User: What is the target, and where does the binder sit?

The target sequence is: MLDLFGLRVPPHRSDELWGDSAFEHPPVAGVKNLDLVLFNETDHAWGAHVALMVPTGLLHLSAEVGRPTLWQWSDFSLRTRYRTVIGAVRIVR

The starting minibinder, 74 residues long, is: MPRPIRVYVSPDGRFFVAVQRISDDEFLAIALAFDPPITVNAYRVPVGRPFEVPDGRGVRRFRIDDDGTLVYVD

Here is the predicted structure of the unmutated complex.
């Protein structure tokens, strides 16, 4: 049931986002705009980096660039820190 | 045809809001606060109806106008 002022989603850390069965976890090939994508060096969700899928790429706060940055999938895969795509999280659909 | 998505980024880059109209009357807003760890909040809000978003430091109050513009509400 939706709240009149909005759907409430509790604040989540990246590992909590991945572990929460209340969210849909689409396959990476099925990622859509407004899905979150989690990256890590390993396949563990702890400490995973989060990006937001938008029409022009993956929007994230890049520690490397030091500011909000639009990357393509290949930009993540070229770096050891982001080489593993943990998966996607769909909050609302 | 997918409805357009607008993305708003705070001046310090630690707060994003993505906005998409989902019907004649409502918008979807997804807010990310990058004050490690990341905080994610999602809202279904009527056009013009104020809603509050945590940004890691406090709360910001917004509305979304009929054209999809995210507007601060004081």
């Amino acid at each position: 049931m939706l709240d009149l002022f909005g759907l409430r989603v509790p604040p989540h850390r990246s590992d909590e986002l991945w572990g929460d069965s209340a969210f849909e976890h689409p396959p990476v090939a099925g990622v859509k705009n407004l899905d979150l994508v989690l990256f890590n060096e390993t396949d563990h969700a702890w400490g995973a980096h989060v990006a937001l899928m938008v029409p022009t790429g993956l929007l994230h706060l890049s520690a490397e660039v030091g500011r909000p940055t639009l990357w393509q999938w290949s930009d993540f895969s070229l770096r050891t820190r982001y080489r593993t795509v943990i998966g996607a999280v769909r909050i609302v659909r | 045809m997918p409805r357009p998505i607008r993305v708003y980024v705070s001046p310090d880059g630690r707060f994003f809001v993505a906005v998409q109209r989902i019907s004649d009357d409502e918008f979807l807003a997804i807010a990310l606060a990058f004050d490690p760890p990341i905080t994610v909040n999602a809202y279904r809000v009527p056009v013009g109806r104020p809603f509050e978003v945590p940004d890691g430091r406090g709360v910001r109050r917004f509305r979304i106008d009929d054209d999809g513009t995210l507007v601060y509400v004081d």

Advisor: The target is a Curtobacterium hydrolase, or possibly one domain of it. The site includes its N-terminal stretch and a largely hydrophobic surface around L34, L52, L59, L61 and P68. All structures and changes in binding here are predictions, not measurements.

User: Taking the starting design as the reference, would F16N leave binding unaffected?

Advisor: No, predicted binding drops sharply. Binder F16, on strand 2, rests against target L59, H60 and P68. With asparagine there is no reliable pose, probably because a small polar amide cannot cover that nonpolar patch.

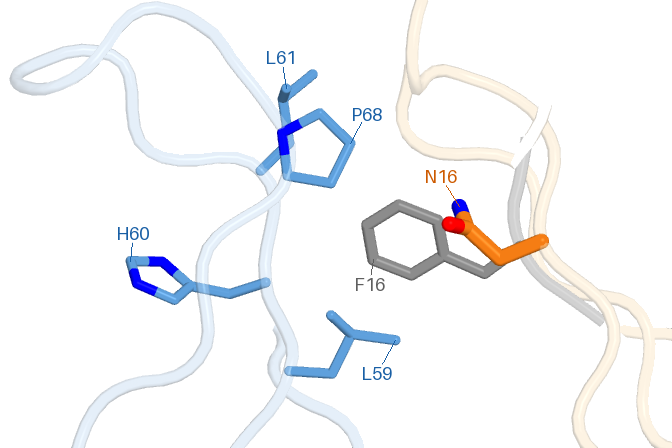
F16N near target L59, H60, L61 and P68, with the old side chain gray, the new one orange and target residues blue. These views use one predicted model apiece and draw its polar contacts as dashes; the description keeps to bonds found in a majority of the models.

User: Is A18M an improvement or a regression?

Advisor: A large predicted regression. Binder A18, also on strand 2, only grazes target L34 and L52. Methionine suits leucines chemically, yet the complex becomes uncertain, suggesting too little room for it.

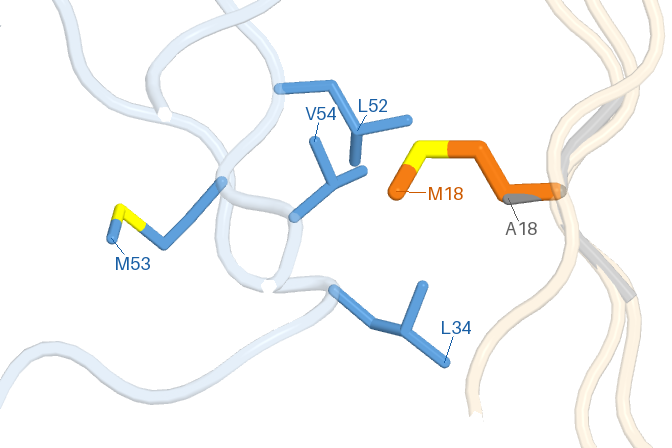
A18M laid onto the earlier pose, near target L34, L52, M53 and V54.

User: What is your verdict on F16L/I38V?

Advisor: A hindrance, as predicted. Both side chains shrink: the ring at binder 16 goes, and I38, which meets target V50 from strand 4, loses a carbon. No dependable pose emerges. Reduced hydrophobic coverage is plausible, but the two effects cannot be separated.

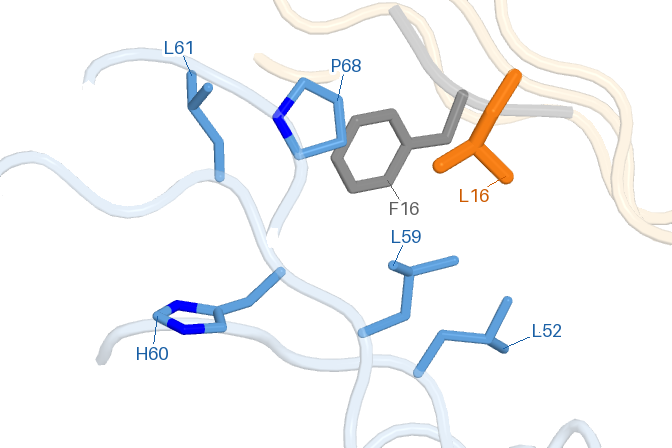
F16L near target L52, L59, H60, L61 and P68.

User: Is I38L a tighter or a looser binder?

Advisor: Neither; predicted affinity matches the reference. Leucine lies against target V50 just as isoleucine does, so the branching seems unimportant here.

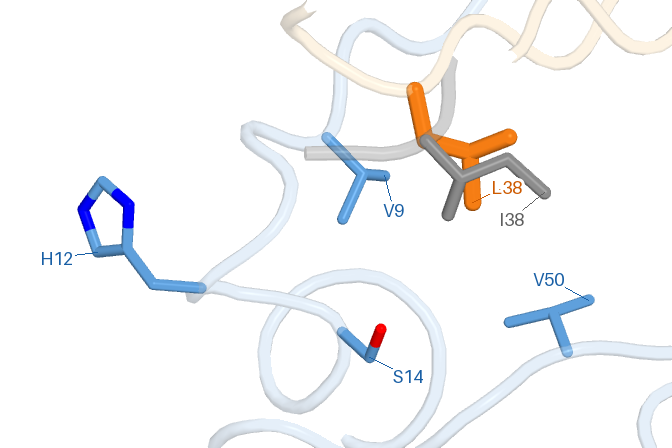
I38L near target V9, H12, S14 and V50.

User: Any binding penalty from G13R/R14M?

Advisor: Yes, a predicted penalty. In this binder loop, G13 brushes target L61 and P68, while R14 leans on L61. The variant has no trustworthy placement. Replacing glycine may strain the loop, though losing R14 could also matter.

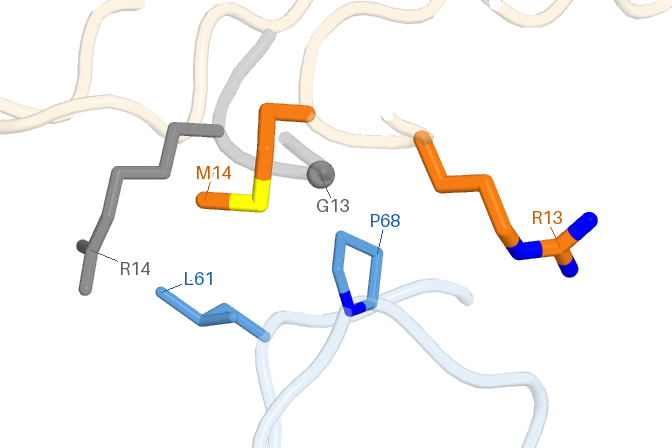
G13R/R14M near target L61 and P68.

User: Does F16Y/R44N improve binding?

Advisor: No, predicted binding is far worse. Tyrosine adds a hydroxyl to the ring facing target L59, H60 and P68. Binder R44, on strand 4, makes a backbone hydrogen bond with target G6, and asparagine is less suited to strands. Either could explain the lack of a convincing pose.

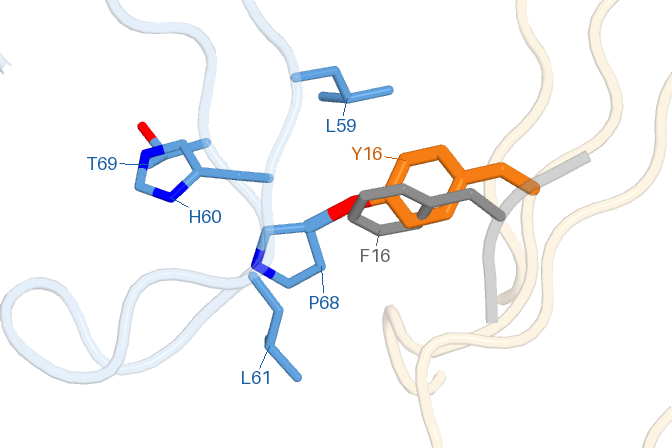
F16Y near target L59, H60, L61, P68 and T69.

User: Would I38Q/R44E leave binding unaffected?

Advisor: No, predicted binding rises, and this becomes the reference. Binder Q38 hydrogen-bonds to the backbone of target V50, which isoleucine's side chain cannot do. E44 keeps the backbone bond to target G6 and adds contact with L7. Binder F16 and I30 also reach target L52, while binder R14 and L32 lose target L61 and L36, respectively. Neither mutation can take sole credit.

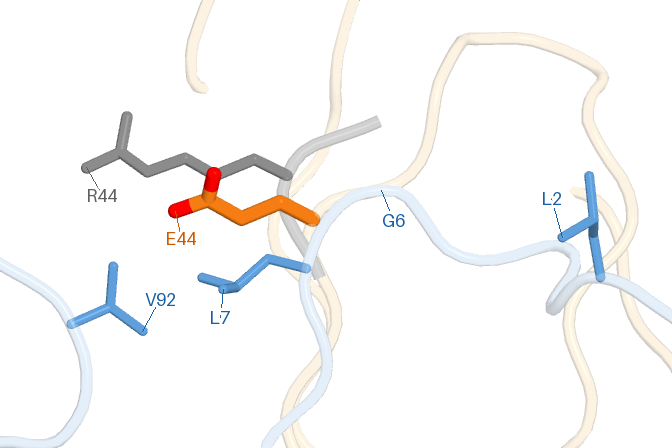
R44E near target L2, G6, L7 and V92.

User: Is A42E an improvement or a regression?

Advisor: A substantial regression in the prediction. Binder A42, on strand 4, sits against target I91. Glutamate leaves no credible pose, perhaps because a negative charge is poorly accommodated beside that hydrophobic residue.

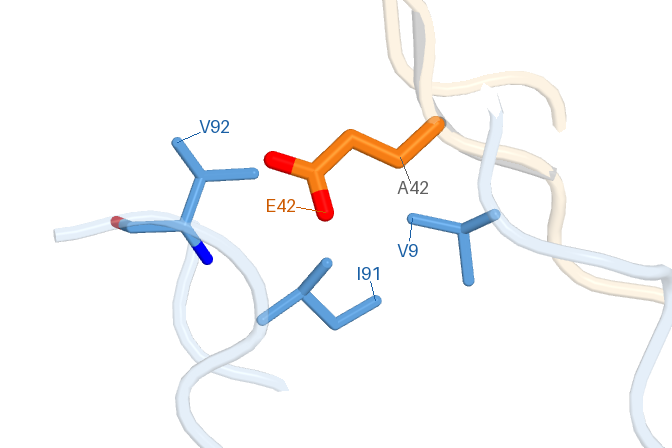
A42E laid onto the earlier pose, near target V9, I91 and V92.

User: Is F15N/F16E a help or a hindrance?

Advisor: A major predicted hindrance. Binder F15 only skims target L61 and P68, but F16 now spans L52, L59, H60, L61 and P68. Without both rings, the binder finds no reliable position. Burying glutamate among leucines would be costly, although F15N may contribute too.

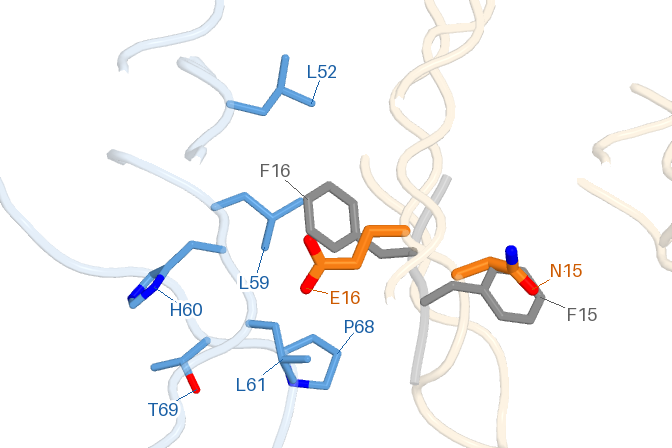
F15N/F16E near target L52, L59, H60, L61, P68 and T69.

User: Does L28I/F34D bind more tightly or more loosely?

Advisor: More tightly, by prediction, so it is the new reference. Both positions lie on binder strand 3 and keep their partners: I28 meets target V92, and D34 meets target L61. Binder I30 gains target I91. Isoleucine's preference for strands may help, but the contacts do not clearly explain the gain or assign it to either mutation.

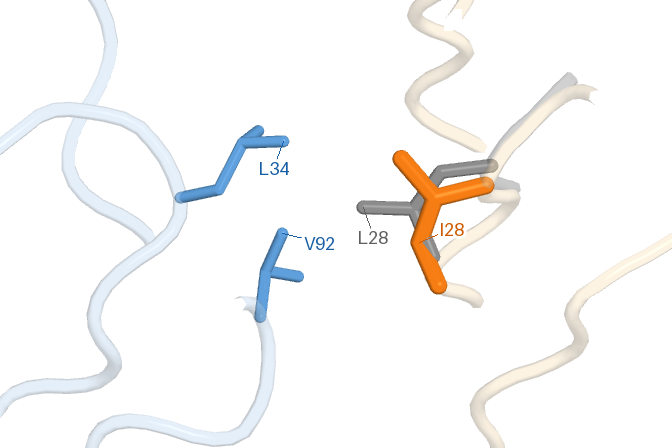
L28I near target L34 and V92.

User: Any penalty from V7L/F16M?

Advisor: Yes, a heavy predicted penalty. On binder strand 1, L7 keeps valine's contact with target L59. M16 holds target L59, H60 and L61 but loses L52 and P68, and binder I5 loses target P55. A flexible chain seems to cover less than the ring, though V7L may share the blame.

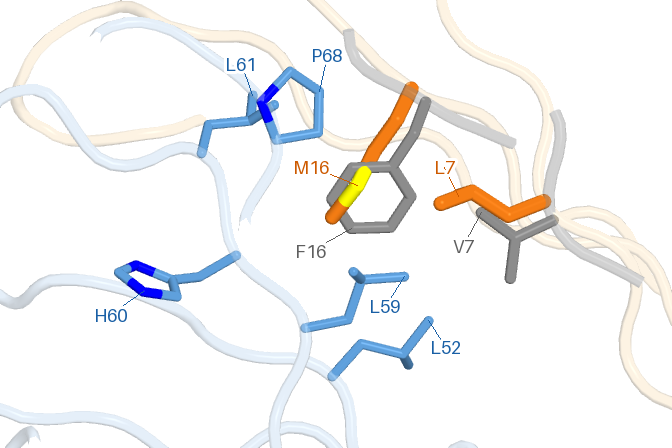
V7L/F16M near target L52, L59, H60, L61 and P68.

User: Does F16I/I30L improve binding?

Advisor: No, it is predicted to be much worse. The binder shifts, and neither new residue keeps a steady contact, whereas F16 covered its patch and I30 touched target L34, L52 and I91. Binder I5 and V7 lose contacts too, so the disruption spreads despite both replacements being hydrophobic.

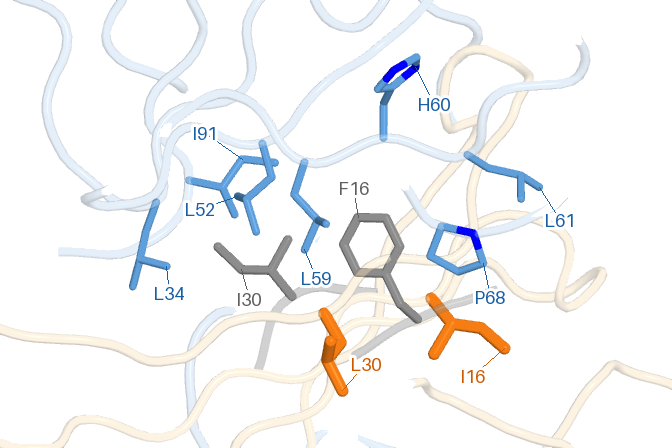
F16I/I30L near target L34, L52, L59, H60, L61, P68 and I91.

User: Would V40I leave binding unaffected?

Advisor: Yes, predicted binding is essentially unchanged. This strand 4 residue keeps its backbone hydrogen bond with target H12, while its side chain trades target L36 for V50. One hydrophobic contact apparently compensates for the other.

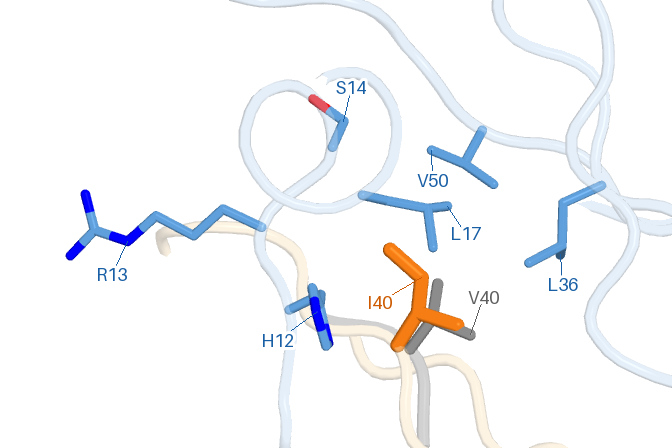
V40I near target H12, R13, S14, L17, L36 and V50.

User: Is N41D/A42K an improvement or a regression?

Advisor: Neither; it is predicted to perform on par. Binder D41 stays against target P11. K42 loses alanine's backbone bond and packing with target V9, but keeps I91 and hydrogen-bonds to its backbone. Binder V40 gains target L17. Size alone therefore seems not to explain A42E: lysine can donate a hydrogen bond to a carbonyl, while glutamate cannot.

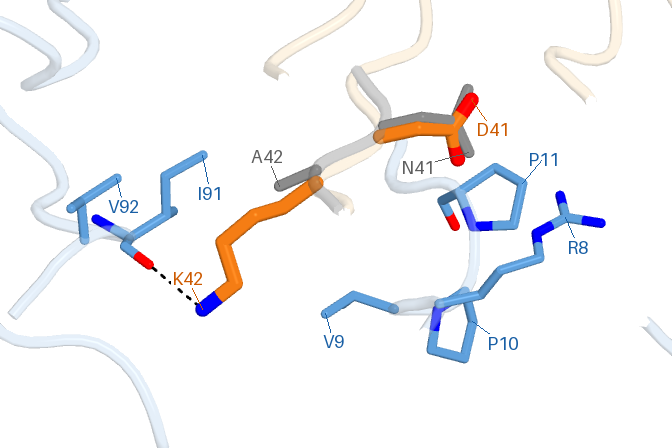
N41D/A42K near target R8, V9, P10, P11, I91 and V92.

User: What is your verdict on N41Q?

Advisor: A predicted help, and it is carried forward as the reference. Glutamine touches target P11 as asparagine does. The new contacts lie elsewhere: binder L32, V40 and P46 gain target L61, L17 and F5, respectively. The longer amide may let strand 4 settle better, an indirect effect.

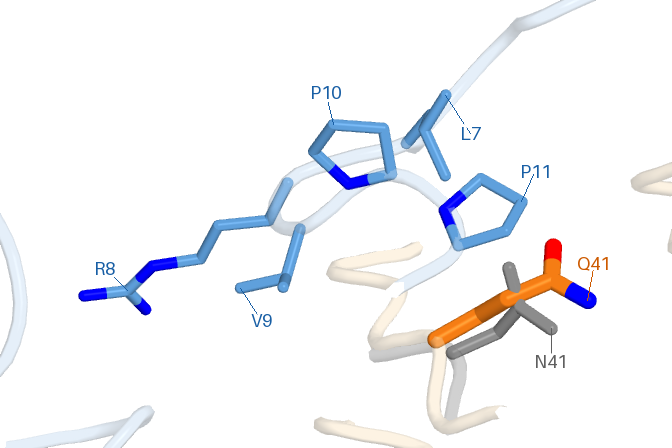
N41Q near target L7, R8, V9, P10 and P11.

User: Is G13E/Q20A tighter or looser?

Advisor: Far looser, by prediction. Binder E13 presses on target R67 and P68, which glycine only brushed, and A20 on strand 2 retains target L34. However, binder I5 trades target N33 for V54, Y43 loses target G6, and E52 loses its hydrogen bond to the backbone of target D3. Both designs replacing G13 fare worse, hinting that the loop prefers glycine, but neither isolates it.

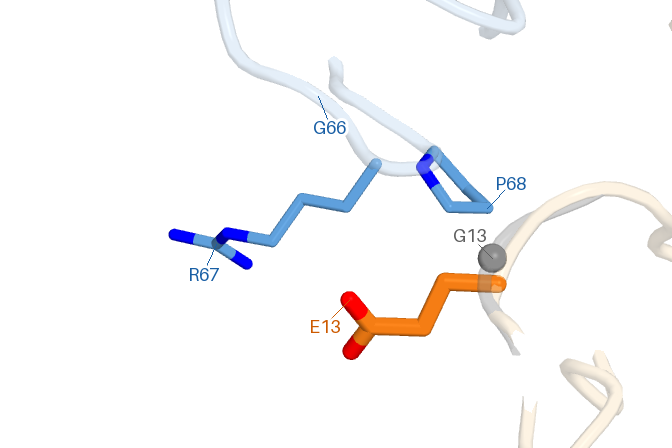
G13E near target G66, R67 and P68.

User: Any penalty from L32V?

Advisor: None predicted, and no bonus either. The pose shifts, and this strand 3 residue exchanges target V50 and L61 for L34 and L52. The broad hydrophobic surface seems to offer the shorter side chain equivalent partners.

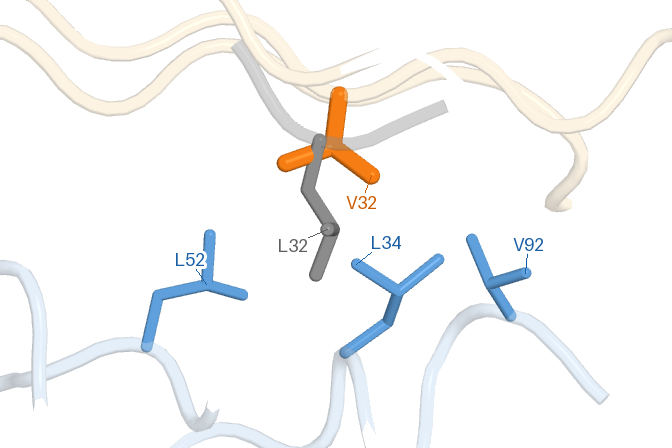
L32V near target L34, L52 and V92, with the old binder laid onto the new pose.

User: Does I30L improve binding?

Advisor: No, the prediction is roughly neutral. Binder L30 keeps target I91 and V92 but gives up L34 and L52, and binder I5 loses target P55. This tolerance points to F16I as the likelier cause of the large drop with F16I/I30L.

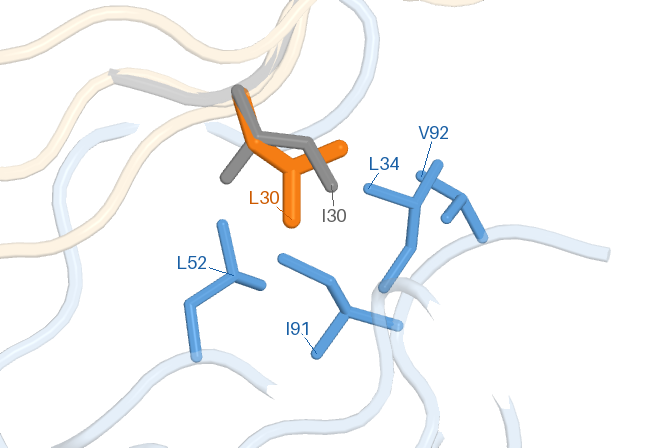
I30L near target L34, L52, I91 and V92.

User: Would I28K leave binding unaffected?

Advisor: Yes, essentially, according to the prediction. Binder K28 keeps target V92, adds L34 and hydrogen-bonds to the backbone of R93. The cost of taking its charge partly out of water may offset those gains.

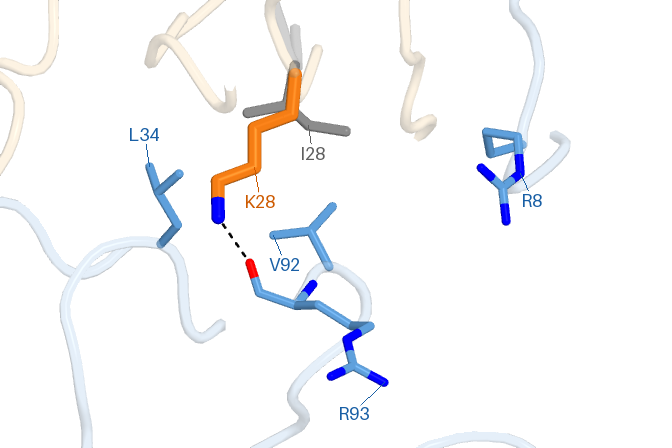
I28K near target R8, L34, V92 and R93.

User: Which design is best overall?

Advisor: The one carrying L28I/F34D/I38Q/N41Q/R44E, with a confidently modelled interface and far better predicted binding than the start.

Its sequence is: MPRPIRVYVSPDGRFFVAVQRISDDEFIAIALADDPPQTVQAYEVPVGRPFEVPDGRGVRRFRIDDDGTLVYVD

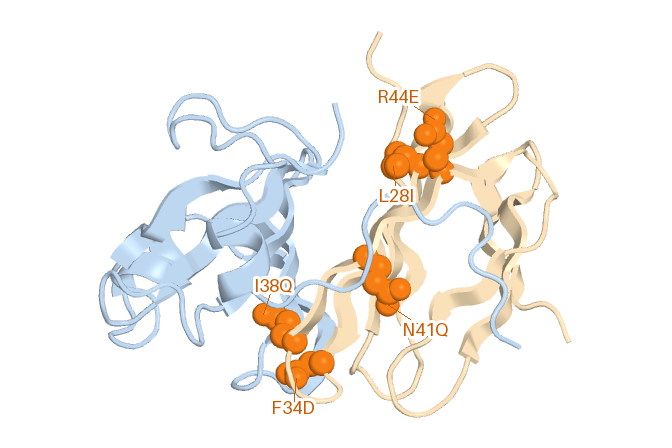
The final complex, with the target pale blue, the binder pale orange and side chains that differ from the start as orange spheres.

User: What does this target want from a binder?

Advisor: The predictions favor phenylalanine at binder 16, covering target L52, L59, H60, L61 and P68. Every design replacing it fares worse, though only F16N does so alone. Around it, they favor aliphatic side chains at binder 30, 32 and 40, with some freedom of shape, and isoleucine or lysine at 28 beside target V92.

They also favor strand 4 pairing with the target's N-terminal stretch through the backbones of binder V40, A42 and E44. Along that strand, the preferred side chains are polar: Q38 bonding to the backbone of target V50, Q41 against target P11, and E44, which forms a salt bridge with target R8 in the final model.

The predictions argue against methionine at binder 18, glutamate at 42 and, less certainly, replacing G13.